The target is a heavy metal-associated domain protein from Anaerococcus.

Target sequence: MKKKFKIEGLLCANCGNKIEEEIKNLAGVNDANVSFLTEKVKLDLADDANVDEILDMCNKIADKIEPGSKIISK

Starting nanobody, numbered sequentially rather than by an antibody scheme: QLQLVESGGGLVQAGGSLRLSCTASGSATGMGWFRQGPGKEREFVAYILFSIDLIYYADSVKGRFTISRDNAKNTLYLQMNSLKSEDTAVYYCAARDAARPGYDVWGKGTRVTVSS

Predicted starting complex, target first:
């Protein structure tokens, strides 16, 4: 299943790329795209994935790589 | 191909402890534990992202369970303390295959039964 979100607080494209790569390392994530320029996160998730749990992990990743960045769930 | 073998499950009294092991036959970029209780959907328990050393726990196990890794043995552990009957489940090891981007590998599971 495909999901789209906004990300706020990215300060550079390299941080966006690092966040994208680490999101791809999560179980249940078939693909991910994090764009600094468009401020969007696109996720392709397994059909049985728990979206809320994955988003929480994605936000932990974002904050570790770019403190203060947030993926907006709604 | 990456394969995962869990062990360490069993019957334990409430308040007790168990340590689960998951031995990997190859390289993973992240590994973790999931569980499925009777009549419930599979749920996340704990996960490690290896490259940034980020550890994440489900709220229901935080403070009671500890995930860790032994790189030399290519083995992931889950130390489960203060076990409750609600922790009764089949516990699955899962890994993101380093050699095959986008692929998850799952073990067969190990059963944990917590009796009162």
């Amino acid at each position: 299943m495909k999901k789209k979100f906004k990300i706020e607080g990215l300060l550079c494209a390299n941080c966006g790329n690092k966040i994208e790569e680490e999101i791809k390392n999560l179980a249940g994530v078939n693909d991910a795209n994090v764009s600094f320029l468009t401020e969007k996160v696109k996720l392709d998730l397994a059909d049985d994935a728990n979206v809320d749990e994955i988003l929480d992990m994605c936000n932990k990743i974002a904050d570790k790589i770019e403190p203060g960045s947030k993926i907006i769930s709604k | 191909q990456l394969q995962l073998v869990e062990s360490g499950g069993g019957l334990v009294q409430a308040g007790g402890s168990l340590r689960l092991s998951c031995t990997a036959s190859g390289s993973a970029t992240g590994m973790g534990w999931f569980r499925q209780g009777p009549g419930k959907e599979r749920e996340f328990v704990a996960y490690i992202l290896f490259s940034i050393d980020l550890i994440y726990y489900a709220d229901s196990v935080k403070g009671r369970f500890t995930i860790s890794r032994d790189n030399a043995k290519n083995t992931l552990y889950l130390q489960m303390n203060s076990l409750k009957s609600e922790d009764t489940a089949v516990y699955y090891c899962a890994a993101r295959d380093a050699a095959r981007p986008g692929y998850d590998v799952w073990g067969k599971g190990t059963r944990v039964t917590v009796s009162s």

All structures and outcomes here are computed rather than measured, with the effect of each substitution inferred from a predicted complex.

Is changing the binder's glycine 102 to leucine deleterious to binding of the target?

Prediction: No, it is advantageous, and this mutant becomes the reference, the best design so far against which the next is judged. Gly102 has no lasting contact with the target, whereas leucine rests against the target's Lys24 and Asn30. The benefit may come from reaching this surface, or from replacing a flexible glycine with a residue that steadies the loop.

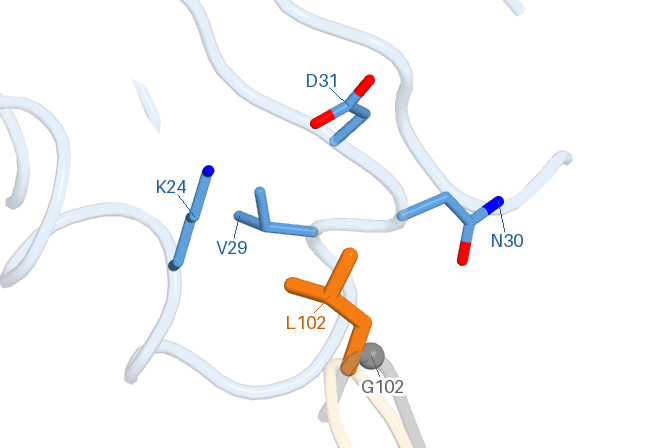
Glycine 102 to leucine, with the old residue in gray, the new in orange, and target Lys24, Val29, Asn30 and Asp31 in blue. The close-ups each come from a single predicted structure, whose polar contacts are dashed; the text goes by what most predictions agree on, which may be fewer bonds.

Should tyrosine 103 to glutamate be considered a gain-of-binding substitution?

Prediction: No, its effect on binding is neutral, and the reference stays. Neither residue keeps in touch with the target, which probably explains why an aromatic ring can give way to a negative charge with so little consequence.

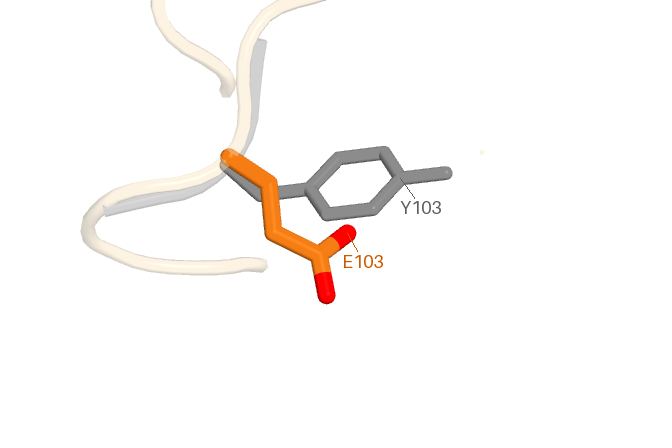
Tyrosine 103 to glutamate, with no target residue near enough to be drawn.

Does tyrosine 47 to arginine strengthen or weaken the complex with the target?

Prediction: It weakens the complex greatly, so tyrosine stays. The binder's Tyr47 hydrogen-bonds to the backbone of target Asn25 and Ala27 while lying against Leu26 and Ala27. The mutant cannot be placed reliably on the target, so its contacts are unknown. A flexible, charged arginine presumably cannot replace a flat ring that both covers this surface and positions a hydroxyl group.

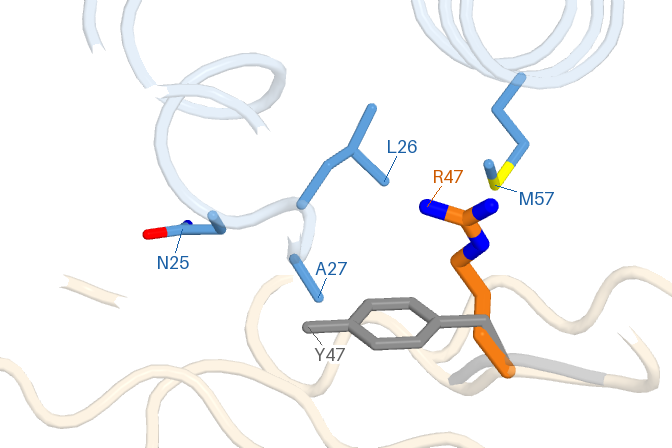
Tyrosine 47 to arginine, laid onto the earlier design's pose beside target Asn25, Leu26, Ala27 and Met57.

Is binding to the target worse or better with arginine 96 to lysine?

Prediction: Better, and the mutant becomes the reference. Arg96 hydrogen-bonds to the backbone of target Lys24, Leu26 and Val29 and touches Asn25. Lysine keeps only the bond to Val29, but lies along Asn25, Leu26 and Ala27. Its slimmer tip may fit this target loop more comfortably while still offering a positive charge to the backbone oxygens.

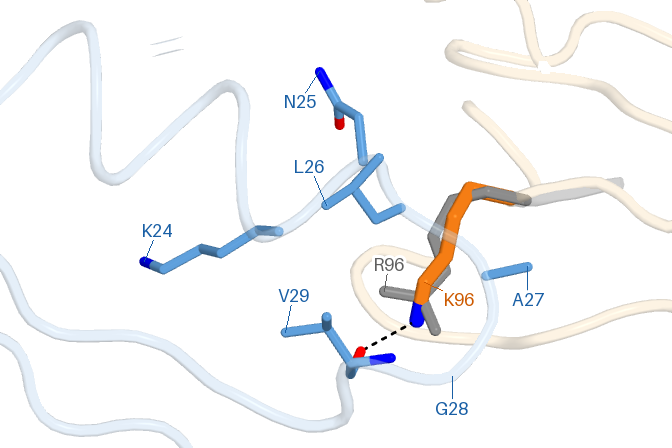
Arginine 96 to lysine, beside the target stretch from Lys24 to Val29.

Does leucine 49 to histidine sacrifice binding strength?

Prediction: Yes, a great deal, and leucine is kept. Leu49 sits against target Asn25, Leu26 and Ile61. Histidine keeps the first two and adds packing and a backbone hydrogen bond at Glu22, but leaves Ile61. The backbone hydrogen bond from the binder's Phe44 to target Glu53 also disappears. A polar ring seems poorly suited to this largely hydrophobic patch, even with a new bond.

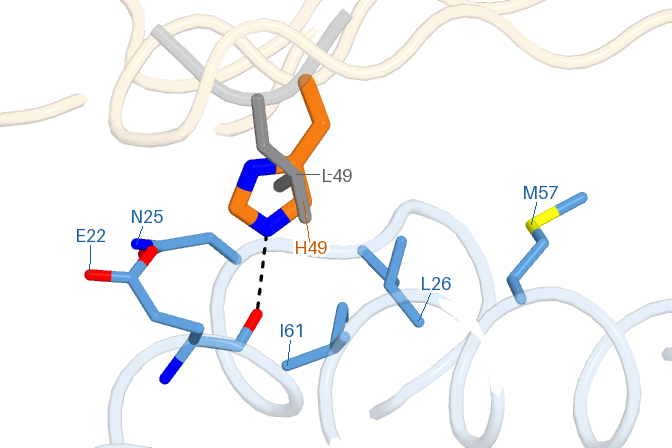
Leucine 49 to histidine, among target Glu22, Asn25, Leu26, Met57 and Ile61.

Is isoleucine 52 to phenylalanine deleterious to binding?

Prediction: Yes, severely, and the reference is unchanged. Ile52 leans on target Glu22, and its backbone hydrogen-bonds to target Lys64. Phenylalanine still meets Glu22 and reaches Ile65, but the hydrogen bond is gone. The larger ring may displace the binder's loop, which suggests that shape matters here as well as hydrophobicity.

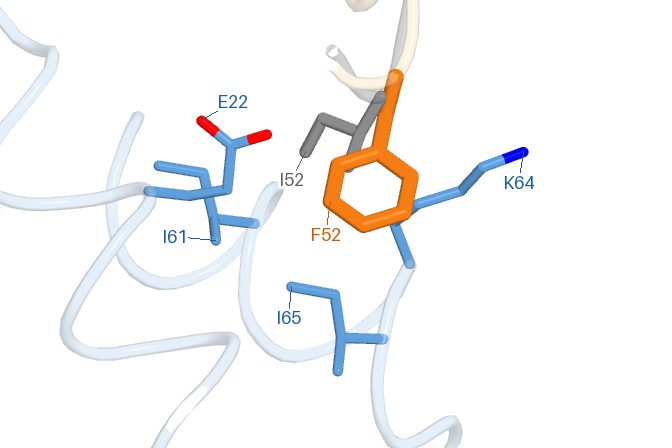
Isoleucine 52 to phenylalanine, with target Glu22, Ile61, Lys64 and Ile65.

Should serine 51 to alanine be considered a gain-of-binding substitution?

Prediction: Yes, it gains binding, and Ala51 joins Leu102 and Lys96 in the reference. Serine hydrogen-bonds to target Glu22, while alanine only grazes it, so the contacts do not explain the gain. One possibility is that the bond does not repay the cost of taking water away from the two polar groups.

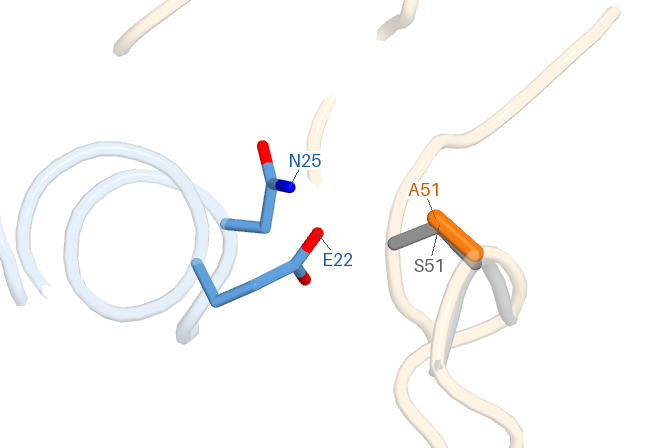
Serine 51 to alanine, near target Glu22 and Asn25.

Does leucine 102 to serine strengthen or weaken the complex?

Prediction: It does neither, and leucine remains. Serine gives up leucine's packing against target Lys24 and Asn30, retaining only a faint touch on Asn30. That packing therefore looks dispensable, and the earlier gain at this position may owe more to removing glycine.

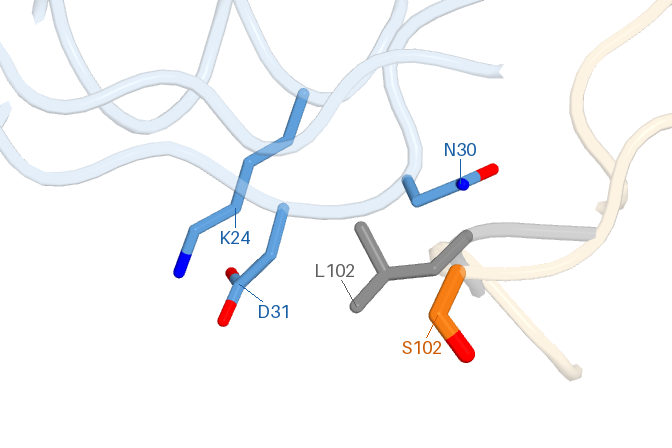
Leucine 102 to serine, with target Lys24, Asn30 and Asp31.

Is binding worse or better with the binder's glycine 30 changed to valine?

Prediction: Much worse, so glycine stays. Gly30 just brushes target Asn25, and with valine no dependable arrangement of the complex emerges. So slight a contact cannot by itself explain the loss. There may be no room for a side chain, or the loop may need a backbone shape that glycine adopts most easily.

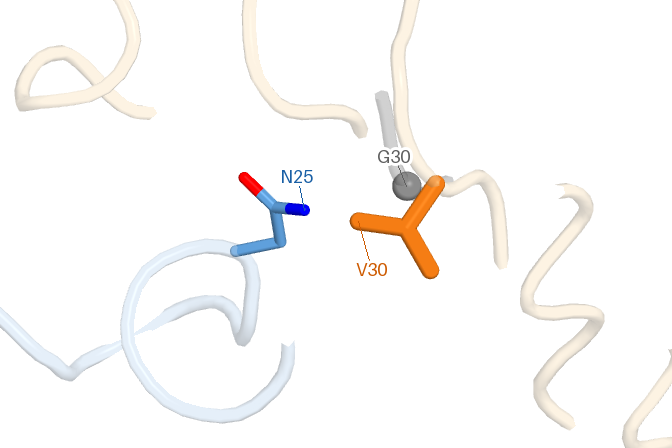
Glycine 30 to valine, next to target Asn25.

Does isoleucine 52 to glutamine sacrifice binding strength?

Prediction: Yes, much of it, and the mutant is set aside. In the current reference, Ile52 lies against target Glu22 and Lys64 and makes a backbone hydrogen bond to Lys64. Glutamine hardly reaches Glu22. The binder's Leu54 also leaves target Lys60 and Ile61, and its Tyr56 loses the hydrogen bond to target Asp56. New contacts, from Leu49 to target Glu22 and from Tyr56 to target Ile61, do not compensate. Isoleucine appears to help seat its neighbors on the target helix.

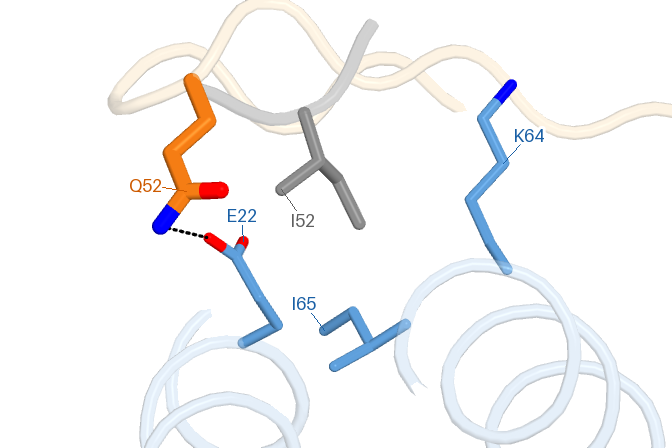
Isoleucine 52 to glutamine, with target Glu22, Lys64 and Ile65.

Is changing the binder's glycine 30 to asparagine deleterious to binding?

Prediction: Yes, highly deleterious, and glycine is retained. Where glycine sits lightly beside target Asn25, asparagine leaves the binder's placement uncertain. A polar side chain thus fails much as a hydrophobic one does, pointing to space or backbone geometry as the likely constraint.

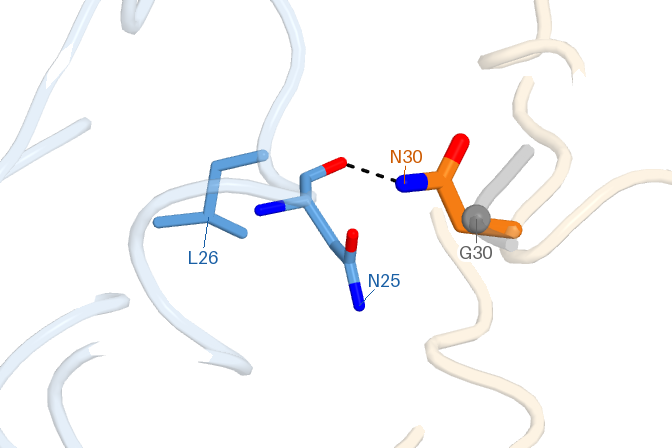
Glycine 30 to asparagine, near target Asn25 and Leu26.

Should the binder's aspartate 53 to glutamate be considered a gain-of-binding substitution?

Prediction: No, binding is about the same, and the reference stands. Both side chains make only glancing contact with target Lys64. Lengthening the acid by one carbon produces no steady salt bridge with that lysine.

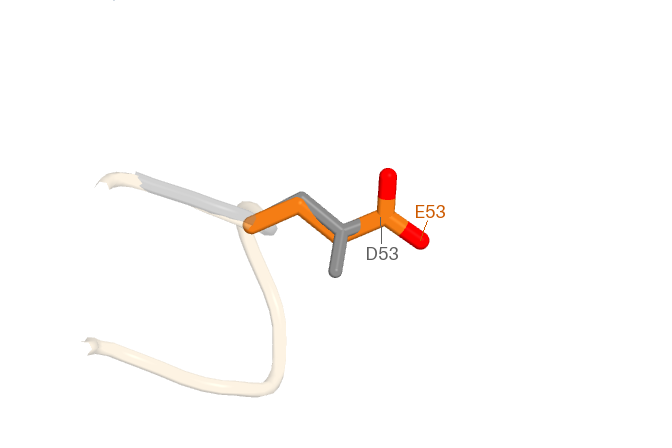
Aspartate 53 to glutamate, with no target residue close enough to show.

Does threonine 29 to isoleucine strengthen or weaken the complex?

Prediction: It weakens it sharply, so threonine stays. The binder's Thr29 both touches and hydrogen-bonds to target Asn25. Isoleucine preserves the touch but has no hydroxyl for the bond, and the binder's Leu102 also slips off target Lys24. Since that leucine contact appears dispensable, the lost hydrogen bond or the added bulk is the likelier cause.

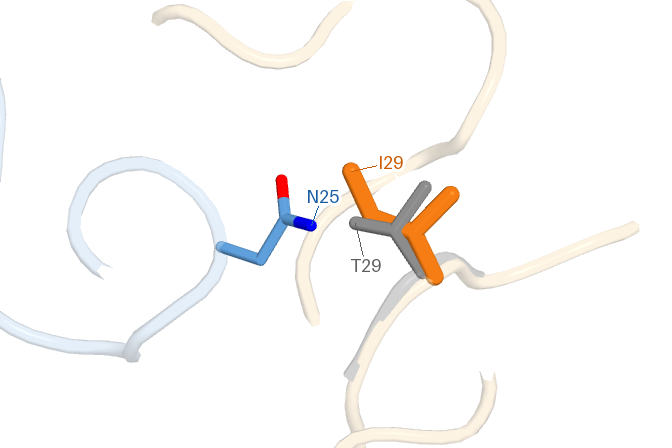
Threonine 29 to isoleucine, beside target Asn25.

Is binding worse or better with the binder's aspartate 53 changed to arginine?

Prediction: Neither; it is essentially unchanged, and aspartate remains. Arginine, like aspartate, only skims target Lys64. As even a reversal of charge makes little difference, this side chain probably contributes little to the interface.

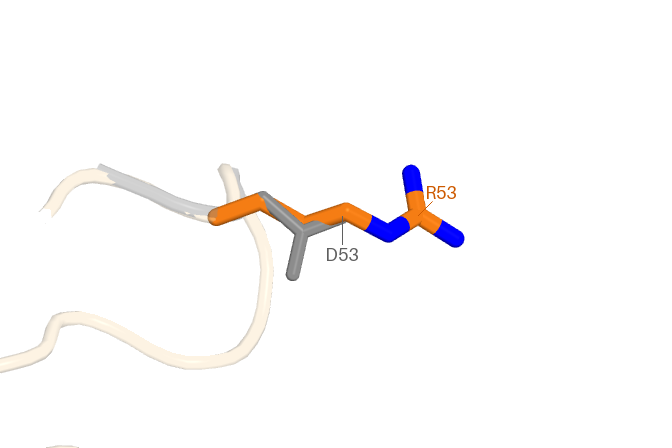
Aspartate 53 to arginine, with no target residue near enough to appear.

Does lysine 96 to histidine sacrifice binding strength?

Prediction: Yes, the loss is large, and lysine is kept. In the reference, Lys96 runs along target Asn25 and Leu26 and hydrogen-bonds to the backbone of Val29. The histidine mutant yields no trustworthy model of the complex. Shorter and mostly uncharged, histidine probably cannot engage the backbone oxygens that both lysine and arginine reach.

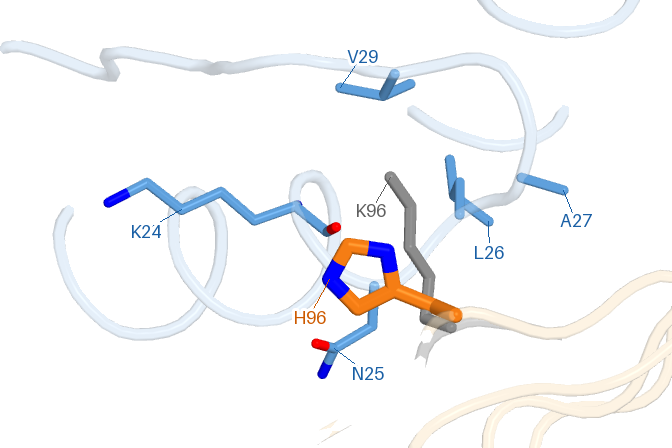
Lysine 96 to histidine, with target Lys24, Asn25, Leu26, Ala27 and Val29.

Is isoleucine 52 to aspartate deleterious to binding?

Prediction: Yes, strongly, and isoleucine stays. Aspartate loses the packing against target Glu22 and Lys64 and the backbone bond to Lys64, and it sets a negative charge near Glu22. The binder's Leu54 again leaves target Lys60 and Ile61. Its Tyr56 gains contact with target Ile61, and its Glu43 is no longer near the like-charged target Glu53, but neither change offsets the loss. Repulsion may contribute, though the feature shared by all three replacements is the missing backbone bond to Lys64.

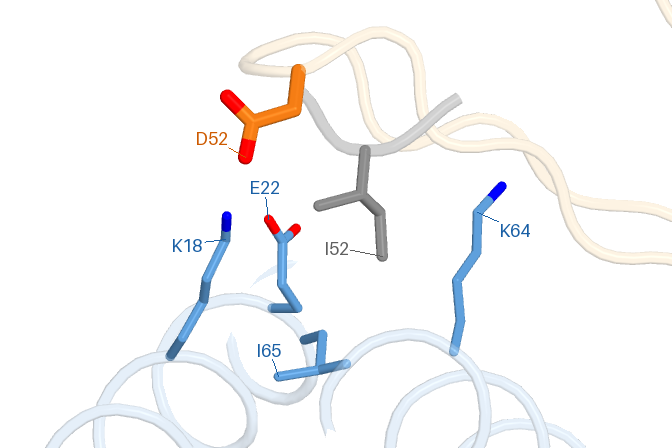
Isoleucine 52 to aspartate, among target Lys18, Glu22, Lys64 and Ile65.

Should leucine 102 to phenylalanine be considered a gain-of-binding substitution?

Prediction: No, it is neutral, and the reference holds. Leucine's packing against target Lys24 and Asn30 gives way to marginal contact with Asn30 and Asp31. Leucine, serine and phenylalanine all fare alike, consistent with the idea that having a side chain here matters more than its kind.

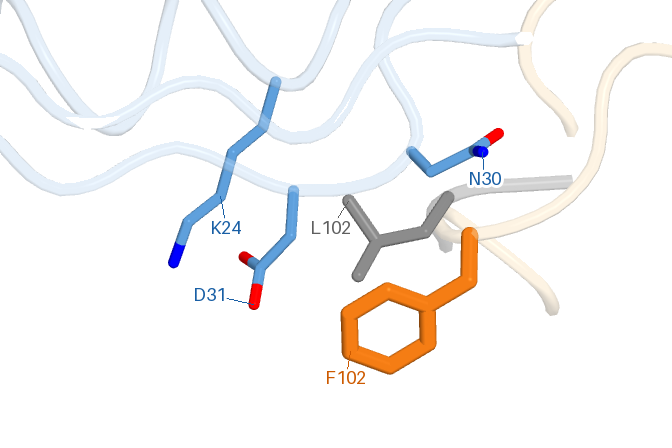
Leucine 102 to phenylalanine, with target Lys24, Asn30 and Asp31.

The best design overall combines glycine 102 to leucine, arginine 96 to lysine and serine 51 to alanine. It is predicted to bind far better than the starting nanobody, and its interface is modelled with confidence.

Final sequence: QLQLVESGGGLVQAGGSLRLSCTASGSATGMGWFRQGPGKEREFVAYILFAIDLIYYADSVKGRFTISRDNAKNTLYLQMNSLKSEDTAVYYCAAKDAARPLYDVWGKGTRVTVSS

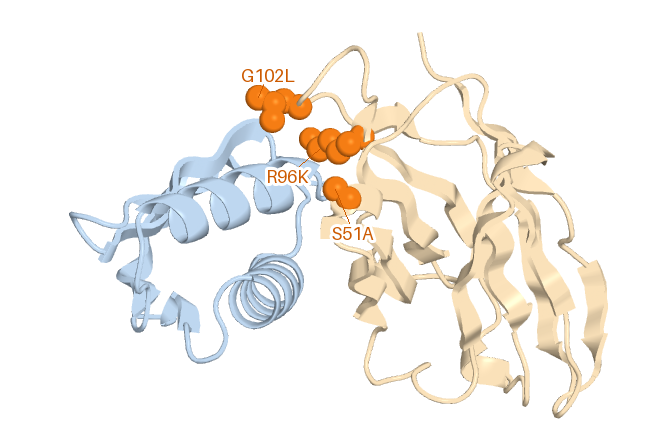
The whole final complex, with the target in pale blue, the binder in pale orange, and its changed side chains Ala51, Lys96 and Leu102 as orange spheres.

The predictions favor a binder that grips two neighboring parts of this target. The first is the helix end and loop from target Asn25 to Val29, which offers hydrogen bonds, many through its backbone. Here the favored binder residues are a small hydroxyl-bearing threonine at 29, a tyrosine at 47 that both packs and bonds, and a long, positive side chain at 96, with lysine ahead of arginine. The binder's Phe34 and Asp104 also meet this loop, though neither is varied.

The second is the target's helical surface from Glu53 to Lys64, together with Glu22. It favors aliphatic side chains on the binder, leucine at 49 and isoleucine at 52, with alanine preferred to serine at 51. The binder's Phe44, Leu54 and Tyr56 cover more of this surface, and its Arg42 forms a salt bridge with target Asp48, but their individual worth is untested.

At the edges, the predictions favor a side chain over glycine at binder position 102 and tolerate the charge changes tried at 53 and 103. They argue against adding a side chain at 30, exchanging threonine for isoleucine at 29, placing arginine at 47 or histidine at 49 or 96, and putting an aromatic, polar or acidic residue at 52.